# Editing a nanobody against Immunity protein 51

The target is Immunity protein 51 from the bacterial family Sphaerotilaceae, and the sequence used here may be just one domain of it. The binding site lies mostly on beta strands, with contributions from loops and a helix, and it mixes aromatic and aliphatic side chains with charged ones.

Target sequence: MAVWQFDLAFAHGSAKASWHPSSRSDVMHYLASRVGPSTPMLEGWRYFGDEAHNCIDMVSDPDGHYELHARLDACATETDHFIDVVCDVAHALGCEFFSAELAALLPPRSRALKDALQRSTAWRFALDPEGFDTDA

Starting nanobody: EVQLVESGGGLVQAGGSLRLSCAASGFPIRYVSMGWYRQAPGKQRVVVASITRIGYKYYANSVKGRFTISRDNAKNTVYLQMNSLKPEDTAVYYCARTTLPFRPDADSWGQGTQVTVSS

Residues are numbered sequentially along each chain, not by an antibody scheme. All structures and binding outcomes here are computed, and none has been checked by experiment.

The nanobody meets the target through its three binding loops, CDR1, CDR2 and CDR3. At each step, a script edits the best design so far, called the reference, and the result is compared with it.

## Step 1: Thr52 to Ser

Thr52, in the binder's CDR2, only grazes the target's Val59 and Glu67. Changing it to serine leaves predicted binding about the same.

Ser52 forms a hydrogen bond with Glu67, while CDR3 gains some contacts and loses its hold on the target's Leu42. These shifts seem to offer no net benefit, and threonine stays.

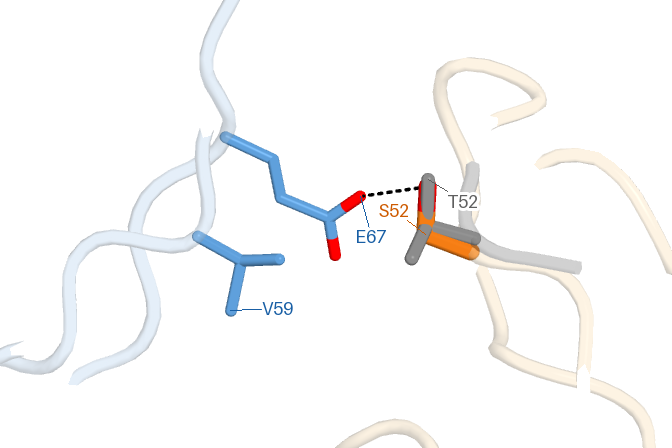
Thr52 to Ser beside the target's Val59 and Glu67, with the old side chain gray, the new one orange and target residues blue. Throughout, dashed lines are the polar contacts of just the one model drawn; the discussion ignores those that don't recur across predictions.

## Step 2: Arg103 to Tyr

Arg103 in CDR3 forms a salt bridge with the target's Glu51 but also lies near its positively charged Arg71. Tyrosine here is predicted to be harmless, with no real gain.

Tyr103 rests against the target's Trp45, and the binder's Leu100 picks up the target's His69. Removing the charge takes away an attraction and a repulsion together, which may explain the tie. The reference is unchanged.

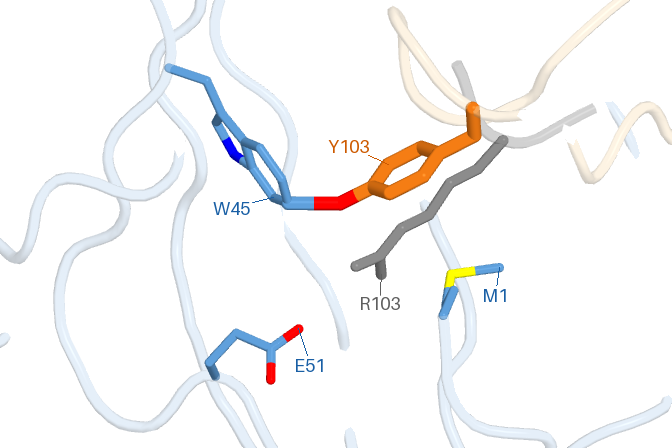
Arg103 to Tyr, with the target's Met1, Trp45 and Glu51.

## Step 3: Arg97 to Ile

At the base of CDR3, Arg97 lies against the target's Ala100 and hydrogen-bonds to its backbone. With isoleucine in its place, predicted affinity holds roughly level, and the edit is not kept.

Ile97 hardly reaches Ala100. The binder's Pro28 also leaves the target's Phe98, while Arg103 in CDR3 meets the target's Met1. The hydrogen bond from position 97 appears dispensable.

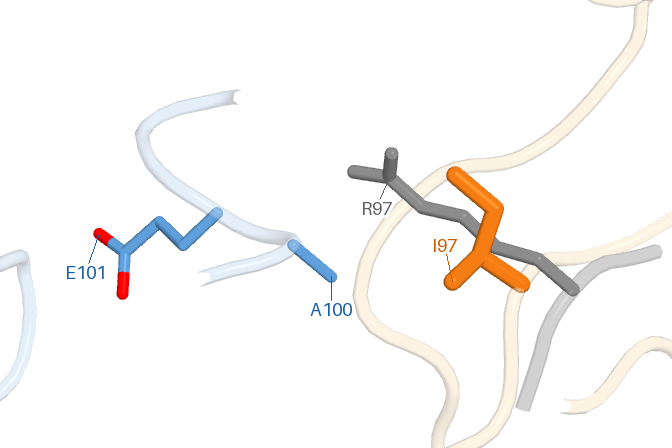
Arg97 to Ile, near the target's Ala100 and Glu101.

## Step 4: Pro101 to Arg

Pro101 in CDR3 sits against the target's Val59. When it becomes arginine, predicted binding is much weaker.

The complex can no longer be modelled reliably, so there are no new contacts to read. Proline is compact and restricts the backbone, and a long, charged replacement may spoil both the local fit and the loop's shape. Proline stays.

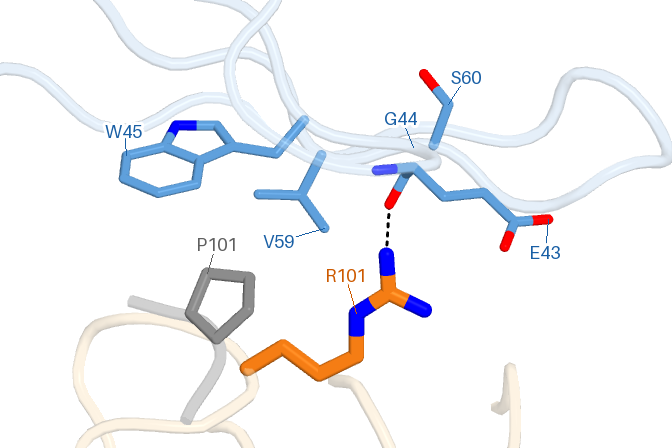
Pro101 to Arg, with the target's Glu43, Trp45 and Val59.

## Step 5: Arg53 to Ser

Arg53 in CDR2 hydrogen-bonds to the backbone of the target's Phe10 and Leu68. It also holds the target's Glu67 through packing, a salt bridge and a hydrogen bond from its own backbone. Predicted affinity falls sharply with serine, and the edit is dropped.

No dependable pose emerges. Serine is probably too short to reach the backbone groups that arginine's tip engages.

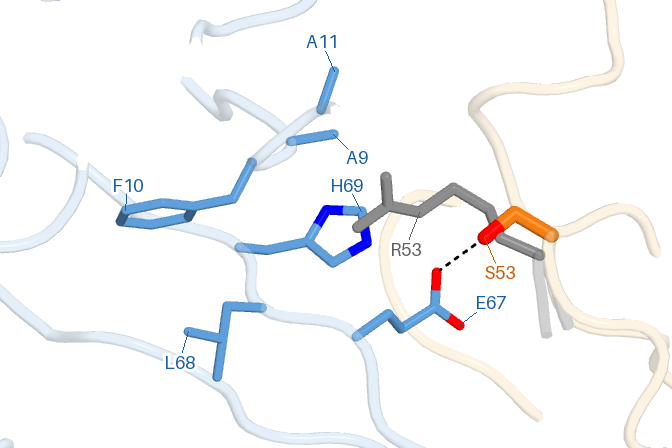
Arg53 to Ser, with the target's Phe10, Glu67 and Leu68.

## Step 6: Pro101 to Phe

This edit puts an aromatic ring in place of the CDR3 proline that touches the target's Val59. The variant is predicted to bind more weakly and is set aside.

Phe101 contacts the target's Met1, Trp45 and Arg71 instead. Its neighbours Leu100 and Phe102 lose the target's Trp45 and Leu42, respectively, which suggests that the ring makes room for itself at the expense of the surrounding loop.

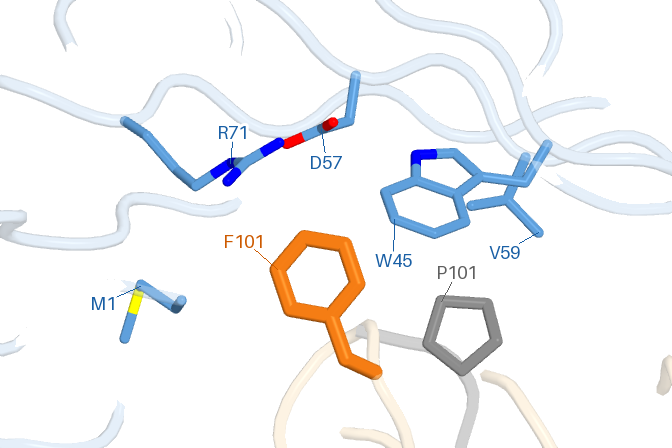
Pro101 to Phe, among the target's Met1, Trp45, Val59 and Arg71.

## Step 7: Tyr31 to Val

Tyr31 in CDR1 covers a hydrophobic patch made by the target's Ala11, Phe98 and Leu105. The valine variant is far inferior by the score, so tyrosine remains.

The prediction cannot place this nanobody with confidence. Valine is hydrophobic, but it likely lacks the reach and broad face needed to span the patch.

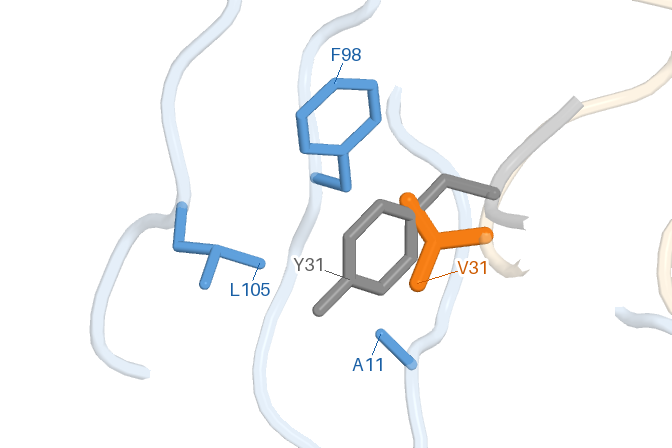
Tyr31 to Val, with the target's Ala11, Phe98 and Leu105.

## Step 8: Ser33 to Thr

Ser33 in CDR1 makes only glancing contact with the target's Glu67. Threonine adds a methyl group, and predicted binding is stronger. This design becomes the reference.

Thr33 touches Glu67 just as lightly, so the contacts do not explain the gain. One possibility is that the branched side chain steadies the nanobody's own structure.

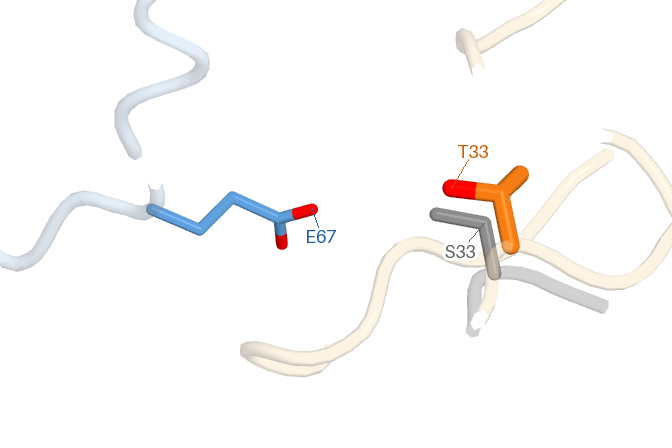
Ser33 to Thr, beside the target's Glu67.

## Step 9: Asp105 to Asn

In the new reference, Asp105 of CDR3 hydrogen-bonds to the backbone of the target's Met1. Swapping it for asparagine, similar in shape but neutral, is predicted to be helpful. The edit is carried forward with Thr33.

Asn105 has no consistent contact with the target, and the binder's Arg53 loses its salt bridge to the target's Glu67. Neither change accounts for the improvement, though shedding a negative charge may suit a target rich in acidic residues.

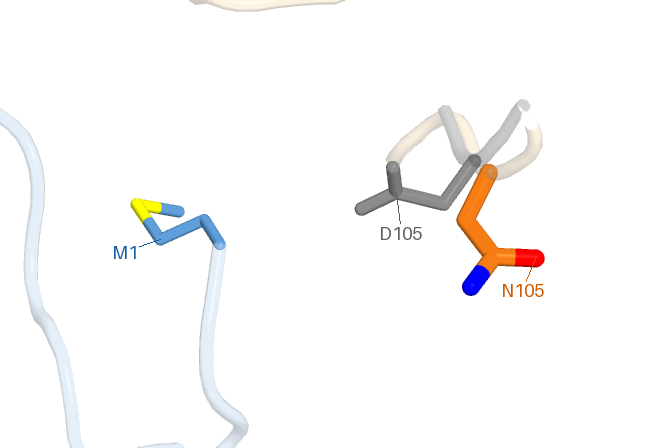
Asp105 to Asn, with the target's Met1.

## Step 10: Tyr58 to Trp

The reference's Tyr58, in CDR2, leans on the target's Leu42 and hydrogen-bonds to the backbone of neighbouring Glu43. With tryptophan, predicted affinity falls steeply, and the edit is discarded.

Trp58 finds no lasting contact, and the binder's Pro101 loses its packing against the target's Trp45. The larger ring lacks tyrosine's hydroxyl and probably cannot sit the same way against this stretch of backbone.

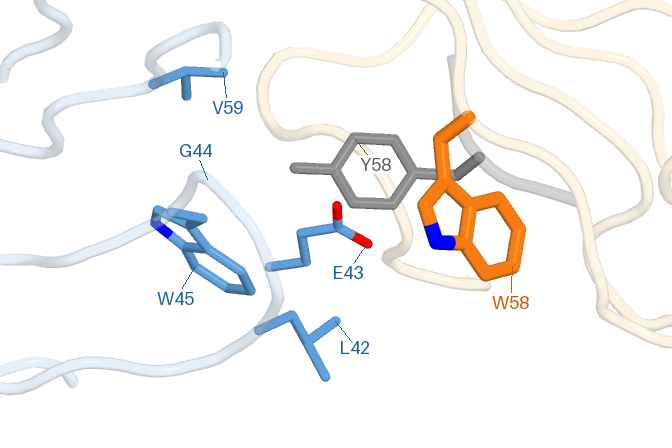
Tyr58 to Trp, with the target's Leu42, Glu43 and Trp45.

## Step 11: Leu100 to Met

Leu100 in CDR3 nestles among the target's Trp45, Asp57 and Arg71. The methionine variant is predicted to bind much more weakly, so leucine stays.

Met100 keeps Trp45 and Asp57 but trades Arg71 for His69. Over in CDR2, Arg53 regains its salt bridge, while Thr52 loses the target's Val59 and Tyr58 lets go of the target's Leu42 and Glu43. Leucine's branched shape may help seat the whole nanobody in a way that a flexible chain cannot.

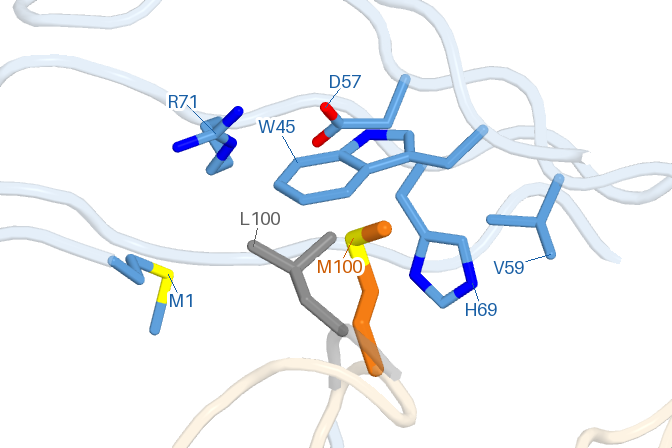
Leu100 to Met, among the target's Trp45, Asp57, His69 and Arg71.

## Step 12: Tyr56 to Asn

Tyr56 in CDR2 hydrogen-bonds to the target's Glu43 and lies across its Asp61 and Pro62. Predicted affinity rises when it becomes asparagine, which joins Thr33 and Asn105 in the reference.

Asn56 touches the target's Val59 and hydrogen-bonds to the backbone of Ser60. The binder's Ile54 also gains packing against the target's Val59 and Glu67. A smaller polar side chain seems to let CDR2 settle closer to these strands.

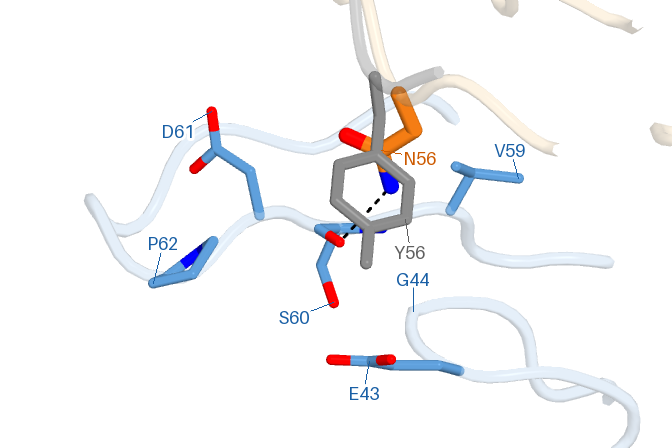
Tyr56 to Asn, with the target's Glu43, Val59, Ser60, Asp61 and Pro62.

## Step 13: Tyr58 to Thr

The binder's Tyr58 still engages the target's Leu42 and the backbone of Glu43. Shortening it to threonine is predicted to be very harmful, and the reference stands.

Thr58 makes no stable contact, and nearby Ile54 and Asn56 both slip off the target's Val59. Threonine offers a hydroxyl without the reach, whereas tryptophan offers a ring without the hydroxyl, so the position appears to need both.

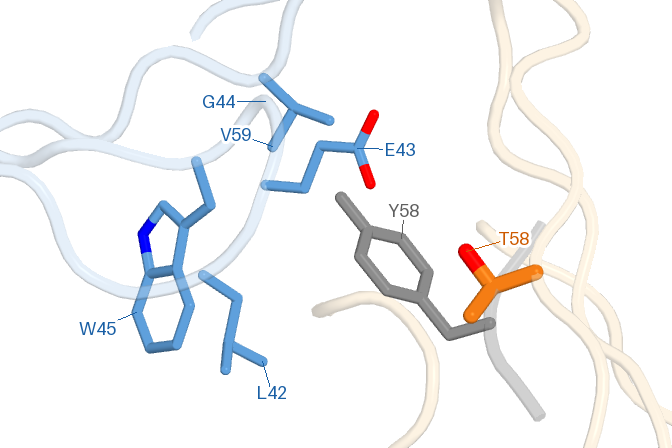
Tyr58 to Thr, with the target's Leu42, Glu43 and Val59.

## Step 14: Ile54 to Gly

Ile54 in CDR2 fits against the target's Val59, Ser60, Asp61, His65, Tyr66 and Glu67, and its backbone hydrogen-bonds to Glu67. With glycine, predicted binding is far weaker, and the edit is rejected.

The modelled pose becomes uncertain. Removing the side chain probably leaves a gap in the interface and makes the loop more flexible.

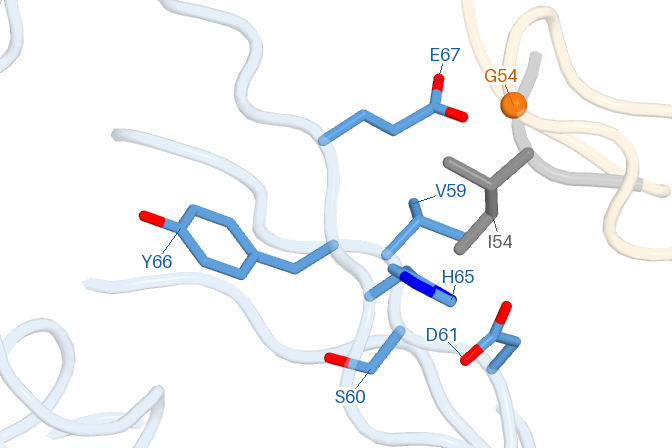
Ile54 to Gly, with the target's Val59 through Asp61 and His65 through Glu67.

## Step 15: Leu100 to Gly

Here glycine replaces the CDR3 leucine that touches the target's Trp45, Asp57 and Arg71. The result is greatly inferior by the score and is not kept.

No trustworthy arrangement of the complex is found. Together with the methionine result, this suggests that the position needs hydrophobic bulk of a particular shape.

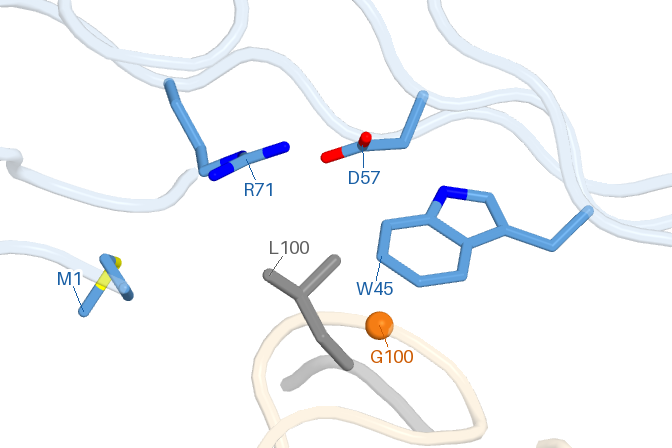
Leu100 to Gly, with the target's Trp45, Asp57 and Arg71.

## Step 16: Phe27 to Leu

Phe27 in CDR1 just brushes the target's Phe98. With leucine, the nanobody is predicted to bind about as tightly as before, so the reference keeps phenylalanine.

Leu27 settles against the target's Phe98 and Ala100, and the binder's Thr99 reaches the target's Met1. Meanwhile, Arg97 in CDR3 loses its hydrogen bond to Ala100. The gains and the loss may roughly cancel.

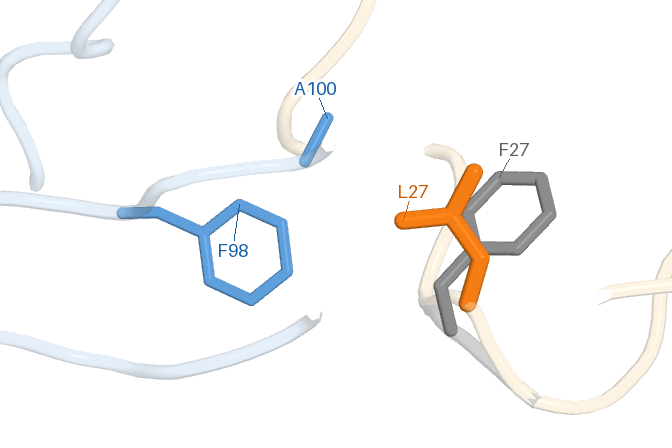
Phe27 to Leu, beside the target's Phe98 and Ala100.

## Step 17: Arg53 to Phe

The binder's Arg53 now lacks its salt bridge, but it still hydrogen-bonds to the backbone of the target's Phe10 and keeps its other contacts with Glu67. Predicted affinity falls a long way with phenylalanine, and arginine stays.

As with serine, the prediction yields no convincing pose. Bulk alone seems insufficient, which points to arginine's combination of length, charge and hydrogen-bond donors.

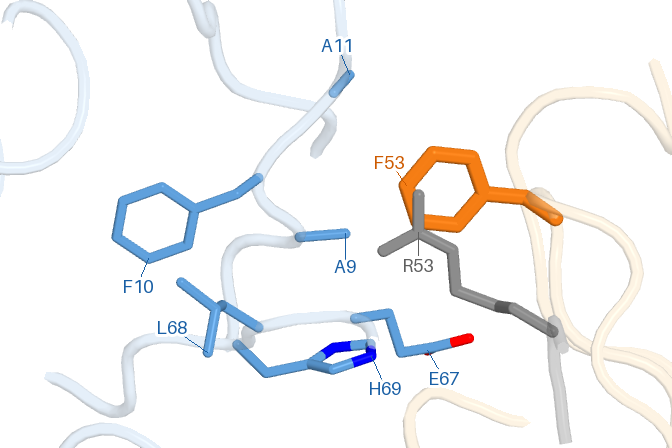
Arg53 to Phe, with the target's Phe10, Glu67 and Leu68.

## Step 18: Pro101 to Asn

In the current reference, Pro101 touches the target's Trp45 as well as Val59. Asparagine makes predicted binding much weaker and is not adopted.

Asn101 contacts the target's Met1 and Trp45 but leaves Val59. Within CDR3, Leu100 loses the target's Arg71 and Arg103 loses Trp45. Charged, aromatic and polar replacements all fall short, plausibly because none reproduces proline's constraint on the loop.

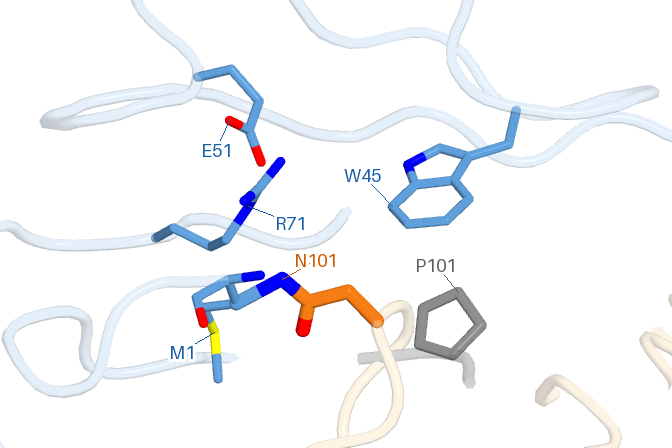
Pro101 to Asn, with the old binder laid onto the new pose, near the target's Met1, Trp45, Glu51 and Arg71.

## The final design

The best design is the reference from step 12, carrying Ser33 to Thr, Tyr56 to Asn and Asp105 to Asn. It is predicted to bind much more tightly than the starting nanobody, and its interface is modelled with confidence.

Final nanobody: EVQLVESGGGLVQAGGSLRLSCAASGFPIRYVTMGWYRQAPGKQRVVVASITRIGNKYYANSVKGRFTISRDNAKNTVYLQMNSLKPEDTAVYYCARTTLPFRPNADSWGQGTQVTVSS

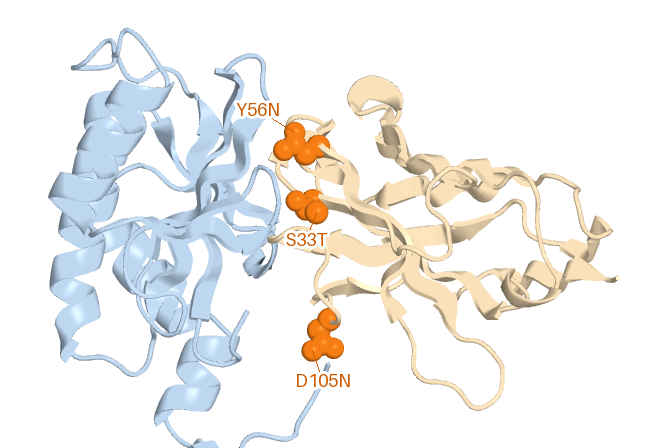
The final complex, with the target pale blue, the binder pale orange and the edited side chains Thr33, Asn56 and Asn105 as orange spheres.

## What this target wants from a binder

The predictions favor a closely fitted CDR2. That means arginine at 53 to reach the backbone of the target's Phe10, isoleucine at 54 to fill the surface around its Val59 and Tyr66, and tyrosine at 58 to pair packing on its Leu42 with a hydrogen bond to the Glu43 backbone. At 56, a compact asparagine that bonds to the backbone of the target's Ser60 is preferred over tyrosine.

In CDR1, they favor a broad aromatic side chain at 31, over the target's Ala11, Phe98 and Leu105. In CDR3, they favor branched leucine at 100 and rigid proline at 101, both beside the target's Trp45. Threonine at 33 and neutral asparagine at 105 are also predicted to help, for reasons the contacts leave open. Binder positions 27, 52, 97 and 103 each tolerate the one alternative tried.

The predictions argue against shrinking the side chains at 31, 53, 54, 58 or 100, and against replacing Pro101. They also discourage assuming that a similar residue will do at a closely fitted position, since both Leu100 to Met and Tyr58 to Trp sharply lower predicted affinity.